The target was a phospholipid/glycerol acyltransferase domain-containing protein from Porphyromonadaceae: MQEKQHIHIGEIIQRLSGRKLPQPLIRLLERLIHQDEINDILDRYGHLEGVDFMTALVGYFHVDIDWNGADRLPSDKRCLFVSNHPLGGLDGICLSHLIGSHYDSDVRYIVNDILFHLRPLRKIFVPVNTRGRQKRESIDRLQEALESDLPVISFPAGFCSRLIEGKVQDTPWKKSFVRQAYASKRDIVPLFFDGLNSTRFYRIERLRQLLGLKFNIGMALLPDEMFRSKGRHFRVFAGRPIPWQSLASAPRDTAEQALHIRSLVYDLSPSALKK

We begin with this 94-residue minibinder: MRRKPTREDYEEALRLIVRYARSDDEDDREIAFYAMLMIIQSYRLYGENREQFEEIAAILNRLLGGRFEEIVEALDDALESGDFEEFYRRLARR

The predicted pose of the binder on its target:
């Protein structure tokens, strides 16, 4: 059980980039991502899959989550749940746990990141390629998830929130989730995840952007931010479901609808409610 | 969002390295460490700017009191050993 589920960051990077990193740099990355602790988690909980594994992770990190508006969730679990993405990993773990527990159901989670390599999560994760073209396998898996009877969780920004105009917020949302909901006849459930990474994370992300780097050290920081979040309290706010029949299907209208739905998500935040 | 950095972008990053390296806060020292790695990576991606990189290295050397090569050597040693205490100590010195 232990060795076949373990992650090895040096091998993952070689597969993704085609480059062999020097061993000292690999050892540094192993420390930064908490590879040994992740592998210990896999030894302890790797017999679990899907939502059961996500629930074990919430317990392991001692995360306390208040779900505001859970009584407004549709009785039909076959929805597209869309959320801002402030934490870049732990938020998806928390939402999978909350939604899965609410419906007593497995879930599907549309993701593009290195966390896809955790074997207990392979059933949940629907990989998408944000580097341009989608692979046939990813398209097939996405369609399969949307056609299923399972809740599907999406983060339309594609990446975690960044410091933009003095506020931590998502980059502009991609519009594809609107068409996905319309085509699959899934109501959209807007969710606001109330949480932040450390100030350190946002400063390093600004430096990455400043230096013209797309992906690298930021990927190593997200696992570290997750392990820094042990014992934290988060809040999730669910909004009114949006009927799939009301969604735009034309490209221009889809973009406008995506902007509107993003604004509905952010209007759920505690700050917005006090205004 | 890949774009070629300007000279001003590199100068800002270098000033942040020096500032954060001298901080008592461990998080700030981590920022300096990551910034150094990111400058090296950025140079490797945009290699047509070798003259610019040498100018930036000269600026960093000046800000570090003439110790740029010492600090690069300490970084190399830290990457080899996995122990970054000496690198942070040298980076923090005036």
């Amino acid at each position: 059980m232990q060795e076949k589920q373990h992650i090895h960051i040096g091998e993952i990077i070689q597969r993704l980039s085609g480059r062999k990193l020097p061993q000292p740099l690999i050892r540094l990355l192993e420390r930064l991502i908490h590879q040994d602790e992740i592998n210990d988690i896999l030894d302890r909980y790797g017999h679990l899959e899907g939502v059961d594994f996500m629930t074990a992770l919430v317990g392991y990190f001692h995360v306390d989550i208040d779900w505001n508006g859970a009584d407004r969730l549709p009785s039909d679990k076959r929805c597209l749940f869309v959320s801002n993405h402030p934490l870049g990993g732990l938020d998806g773990i928390c939402l999978s746990h909350l939604i899965g527990s609410h419906y007593d159901s497995d879930v599907r989670y549309i993701v593009n990141d290195i966390l896809f390599h955790l074997r207990p999560l392979r059933k949940i994760f629907v990989p998408v390629n944000t580097r341009g073209r989608q692979k046939r396998e990813s398209i097939d898996r996405l369609q399969e998830a949307l056609e299923s009877d399972l809740p599907v969780i999406s983060f339309p920004a594609g990446f975690c929130s960044r410091l933009i105009e003095g506020k931590v917020q998502d980059t502009p949302w991609k519009k594809s989730f609107v068409r996905q909901a319309y085509a699959s006849k899934r109501d959209i459930v807007p969710l606001f995840f109330d949480g932040l990474n450390s100030t350190r994370f946002y400063r390093i992300e600004r430096l990455r952007q400043l230096l013209g780097l797309k992906f690298n050290i930021g990927m190593a920081l997200l696992p570290d931010e997750m392990f820094r979040s042990k014992g934290r309290h988060f809040r999730v706010f669910a909004g009114r479901p949006i009927p799939w029949q009301s969604l735009a299907s034309a490209p221009r209208d889809t973009a406008e609808q995506a902007l509107h739905i993003r604004s509905l998500v952010y209007d759920l935040s505690p700050s917005a409610l006090k205004k | 969002m890949r774009r070629k950095p300007t000279r001003e972008d590199y100068e800002e990053a270098l000033r942040l390295i020096v500032r954060y390296a001298r901080s008592d806060d461990e998080d700030d020292r981590e920022i300096a460490f990551y910034a150094m790695l990111m400058i090296i990576q950025s140079y490797r991606l945009y290699g047509e700017n070798r003259e610019q990189f040498e100018e930036i290295a000269a600026i960093l050397n000046r800000l570090l009191g003439g110790r740029f090569e010492e600090i690069v050597e300490a970084l190399d040693d830290a990457l080899e050993s996995g122990d970054f205490e000496e690198f942070y100590r040298r980076l923090a010195r005036r």

At the site, the binder's first two helices met a hydrophobic stretch of the target, including Ile204, Leu207, Leu211 and Ile217, bordered by Arg200, Arg203 and Arg228. Every structure and outcome here was predicted by computation, and none was measured in an assay.

## Trial 1: L16Y/Y34F

The binder's Leu16 rested on target Leu207, and its Tyr34 lay among target Leu32, Ile204, Ile217 and Leu221. Introducing L16Y/Y34F was predicted to raise binding, and this became the running best. Tyr16 added target Arg203, while Phe34 kept the same neighbours. Shedding a hydroxyl may have suited that greasy pocket, but either substitution could have been responsible.

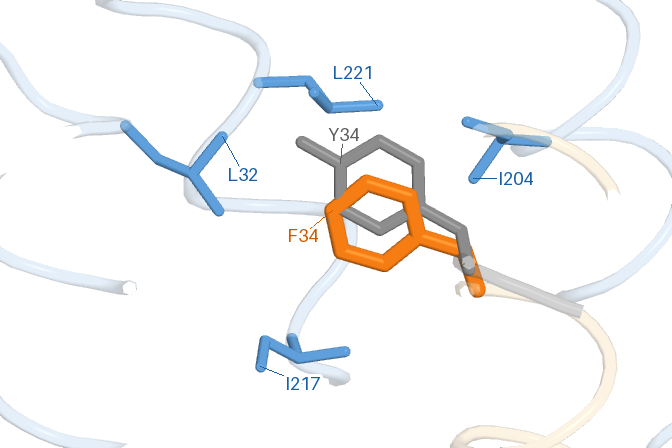
Y34F, old side chain gray and new orange, with target Leu32, Ile204, Ile217 and Leu221 in blue. Each close-up shows one of several predicted models, with close polar atoms joined by dashes; the text counts only contacts that most of the models share.

## Trial 2: E12L/I39K

The binder's Glu12 formed a salt bridge with target Arg206, and its Ile39 touched target Leu211. Carrying E12L/I39K, the modelled complex appeared less stable than the running best. The binder shifted, Leu12 found no lasting partner, and Lys39 met target Leu213. Losing the bridge or putting charge beside a leucine could each have been costly.

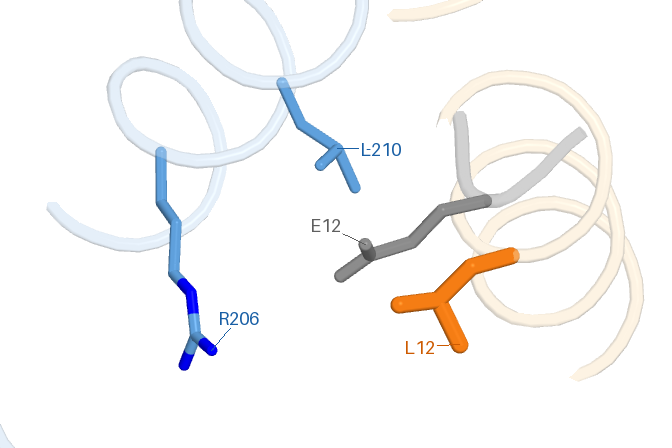
E12L with target Arg206 and Leu210.

## Trial 3: E12A/D27E

Binder Glu12 changed again, now with Asp27, which touched target Arg200 and paired with Arg228. The predicted change in binding for E12A/D27E was a decrease. Glu27 kept the Arg228 pairing, but Ala12 only grazed target Leu210. Both replacements of Glu12 had removed its bridge to target Arg206, a plausible cause that neither trial isolated.

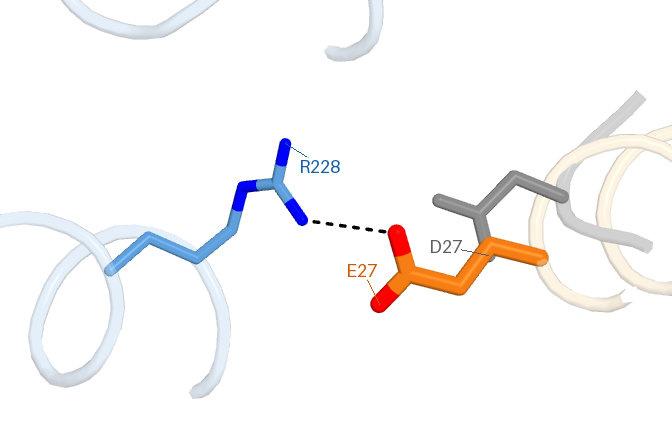
D27E with target Arg228, the old binder overlaid on the new pose.

## Trial 4: F34D

Back in the pocket, binder Phe34 contacted target Leu32, Ile204, Ile217 and Leu221. Computed against the running best, F34D was strongly negative for binding. No reliable binding arrangement emerged, probably because burying a carboxylate among hydrocarbons strips away its water without offering a partner.

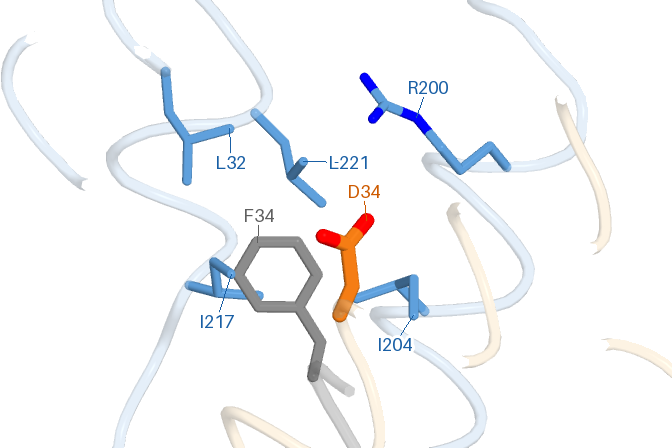
F34D with target Leu32, Arg200, Ile204, Ile217 and Leu221.

## Trial 5: I31M/A78L

Binder Ile31 leaned on target Arg200 and Arg203, while binder Ala78 had no consistent contact. For this binder, I31M/A78L was predicted to hinder binding. Met31 reached target Arg200, Ile204 and Leu221, and Leu78 brushed target Pro24. Binder Phe34 lost its contact with Ile204, so methionine may have intruded on its pocket.

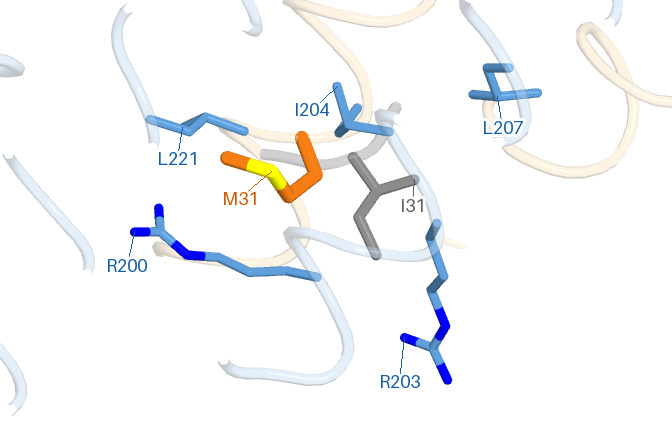
I31M with target Arg200, Arg203, Ile204 and Leu221.

## Trial 6: R3Y

Arg3, in the binder's opening loop, only skimmed target Gly212. As a result of R3Y, much predicted affinity was lost. Tyr3 lightly touched target Gln209, Leu210 and Gly212, and the binder's second helix lost contacts with target Arg203 and Leu207. These modest changes did not explain so large a drop.

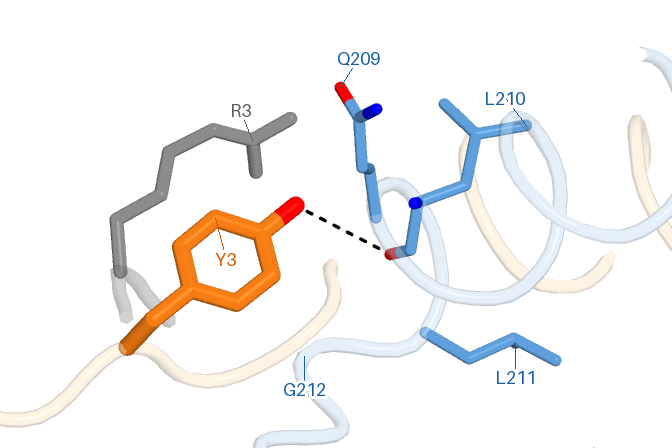
R3Y with target Gln209, Leu210, Leu211 and Gly212.

## Trial 7: Y20W

Binder Tyr20 lay against target Arg203 and hydrogen-bonded to it. Introducing Y20W raised predicted binding greatly, giving a new running best. Trp20 gave up the hydrogen bond but spanned target Arg203 and Leu207. The pose shifted, bringing binder Ile17 onto Leu207 and separating binder Glu12 from target Arg206. The broader ring probably covered the leucine and the arginine's long side chain better.

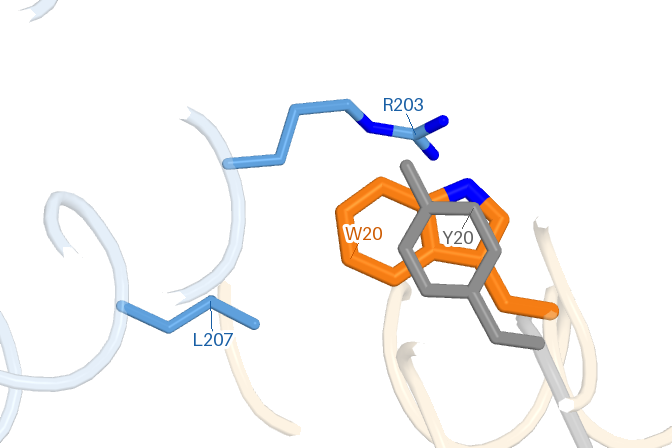
Y20W with target Arg203 and Leu207.

## Trial 8: F34I/L45M

Binder Phe34 occupied its pocket, while binder Leu45 touched target Leu21 and Phe215 and made a backbone hydrogen bond to Arg19. With F34I/L45M, the modelled complex appeared far less stable than the running best. Met45 kept those partners, but Ile34 retained only target Ile204. The short, branched isoleucine may have filled the pocket poorly, although methionine could have contributed.

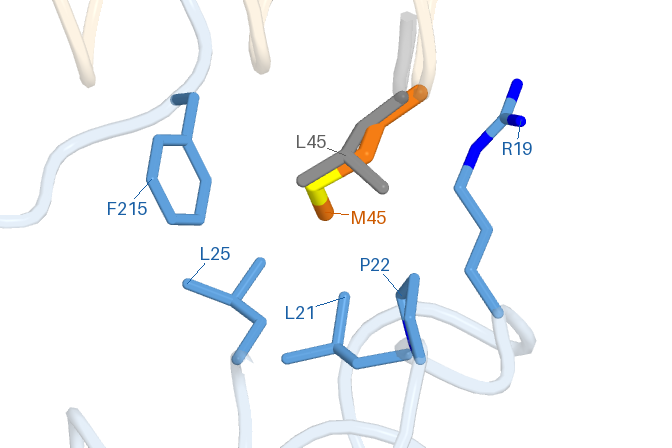
L45M with target Arg19, Leu21 and Phe215.

## Trial 9: Q41E/R62E

Binder Gln41 sat against target Leu25 and Phe215, and binder Arg62 had no regular partner. For Q41E/R62E, the computed change in binding was essentially none, and the running best stood. Glu41 kept both neighbours and Glu62 remained unengaged. Perhaps both charges stayed within reach of water.

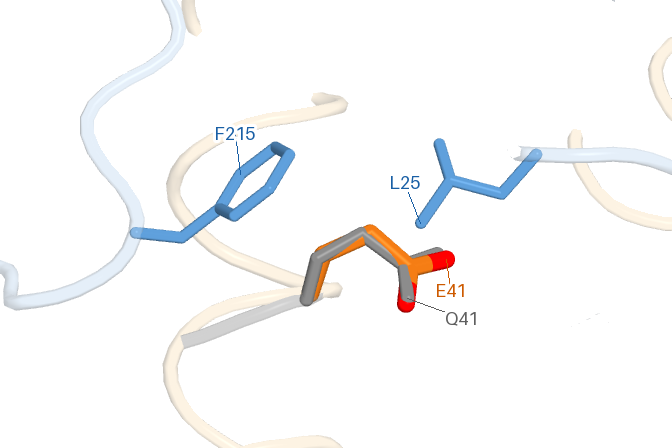
Q41E with target Leu25 and Phe215.

## Trial 10: D27E/I31T

By now binder Asp27 had no persistent contact, while binder Ile31 touched target Arg200, Arg203 and Ile204. Computed against the running best, D27E/I31T was positive for binding and was carried forward. Glu27 hydrogen-bonded to target Ser198 and lay against Arg200, and Thr31 kept target Arg203 and Ile204. Glutamate's reach or threonine's smaller size may have helped. Recall that D27E had fared worse with another companion, in the earlier pose.

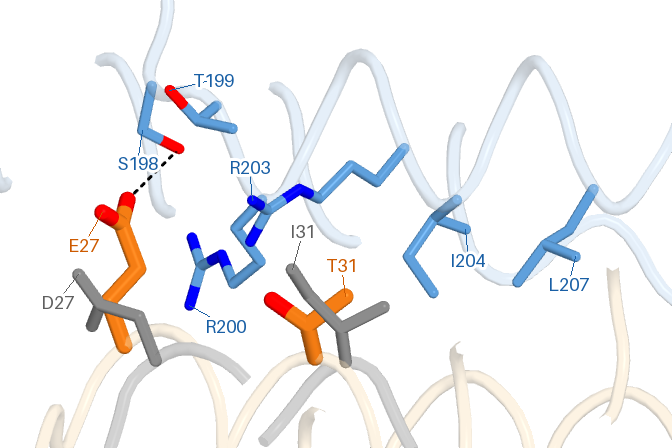
D27E/I31T with target Ser198, Arg200, Arg203 and Ile204.

## Trial 11: E27L/F34L

Binder Glu27 held target Ser198, and binder Phe34 now touched target Arg200 as well as its pocket. E27L/F34L was predicted to be about neutral for binding and was not kept. Leu27 stayed against Ser198 and Arg200 without the hydrogen bond, while Leu34 retained target Arg200, Ile204 and Leu221. An aromatic ring was apparently not essential, at least in this pairing.

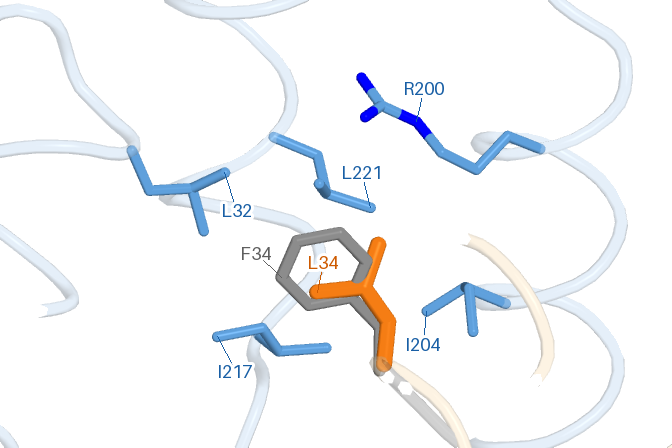
F34L with target Leu32, Arg200, Ile204, Ile217 and Leu221.

## Trial 12: L37H

Binder Leu37 nestled against target Leu28 and Ile217. With L37H, a great deal of predicted affinity was lost. His37 kept both contacts and added target Leu25, so the likely trouble was a polar ring in nonpolar surroundings.

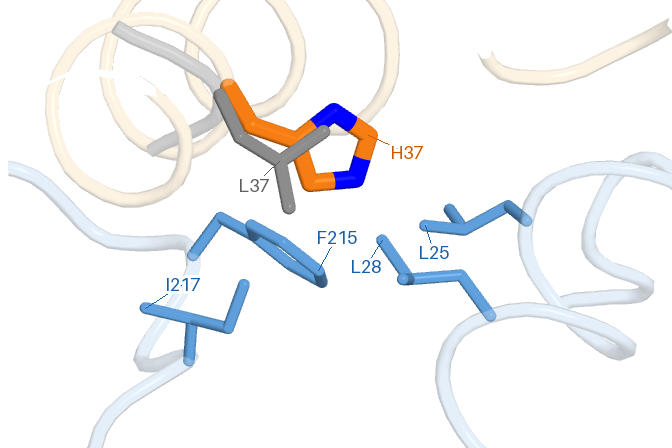
L37H with target Leu25, Leu28, Phe215 and Ile217.

## Trial 13: Y46W

Binder Tyr46 lay against target Arg19, Lys214 and Phe215. Introducing Y46W left predicted binding about the same, so tyrosine stayed. Trp46 met the same residues, suggesting that the larger ring found little more to cover.

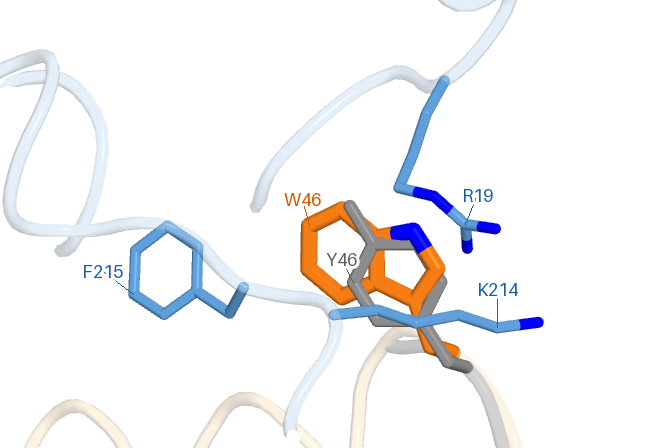
Y46W with target Arg19, Lys214 and Phe215.

## Trial 14: A13Y/L37K

Binder Ala13 grazed target Leu207 and Leu210, while binder Leu37 touched target Leu28 and Ile217. Carrying A13Y/L37K, the modelled complex appeared much less stable than the running best. Tyr13 gained packing and a hydrogen bond to the backbone of target Arg203, but Lys37 scarcely reached Leu28. Trading a hydrophobic contact for a charge probably outweighed anything the tyrosine offered.

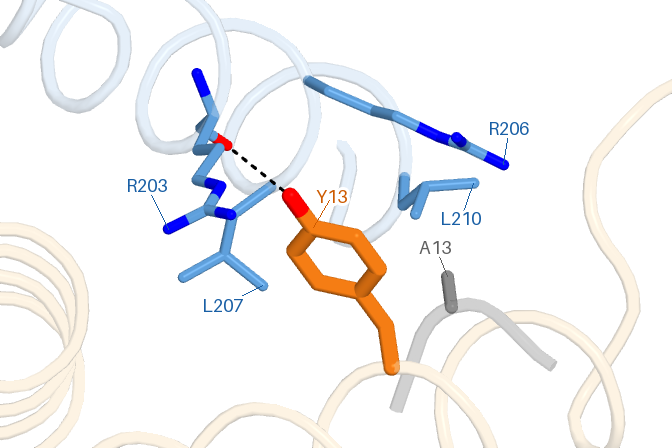
A13Y with target Arg203, Arg206, Leu207 and Leu210.

## Trial 15: L37R/E48K

Binder Leu37, on that same patch, changed alongside Glu48, which formed a salt bridge with target Lys214. The predicted change for L37R/E48K was a large decrease in binding. Arg37 touched target Leu28 but sat near the positive Arg31, and Lys48 lost its partner. Repulsion and the broken bridge may both have counted.

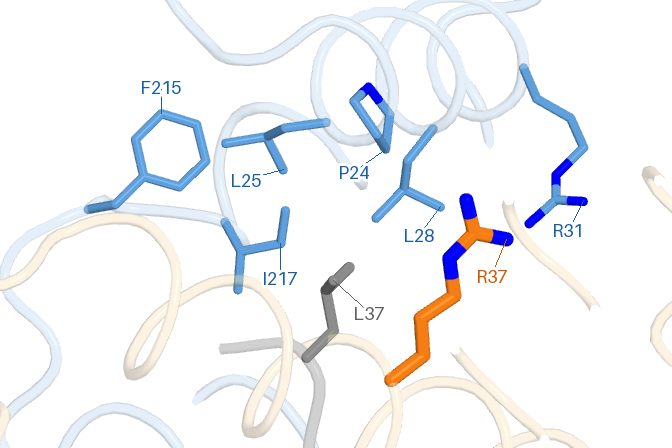
L37R with target Leu28, Arg31 and Ile217.

## Trial 16: L37Y

Here binder Leu37, against target Leu28 and Ile217, changed alone. Computed against the running best, L37Y was strongly negative for binding. Tyr37 added target Leu25 and Phe215, but binder Gln41 and Leu45 lost target Leu25 and Leu21, respectively. The bulkier, more polar side chain may have disturbed its neighbours' fit.

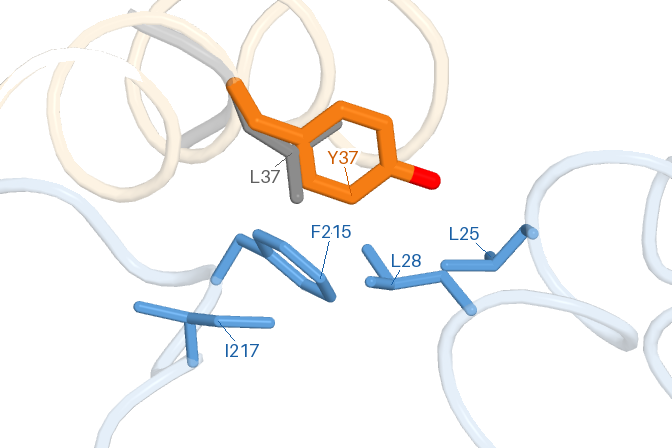
L37Y with target Leu25, Leu28, Phe215 and Ile217.

## What the predictions favored

The overall best came from trial 10, carried L16Y/Y20W/D27E/I31T/Y34F, and was predicted to bind far better than the start: MRRKPTREDYEEALRYIVRWARSDDEEDRETAFFAMLMIIQSYRLYGENREQFEEIAAILNRLLGGRFEEIVEALDDALESGDFEEFYRRLARR

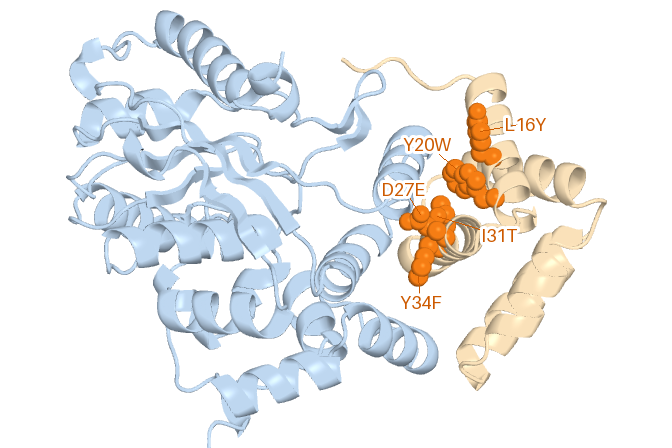
The final complex, target pale blue and binder pale orange, with changed side chains as orange spheres.

So what did this target want? The predictions favored a hydrophobic core on the binder's second helix, built from Phe34, Leu37 and the untested Met38. Position 34 suited phenylalanine and tolerated leucine in one pairing, while at 37 leucine beat everything tried. On the first helix, a broad tryptophan at 20 gave the clearest single gain.

Around that core, the best design placed acidic Glu27, Asp28 and Glu30 by the target's arginines and Glu48 by target Lys214. It had a small threonine at 31, and either tyrosine or tryptophan served at 46.

The predictions argued against charge at binder position 34, charged or polar ring side chains at 37, tyrosine at 3 and, less certainly, isoleucine at 34. As position 37 showed, touching more of the target did not ensure better predicted binding.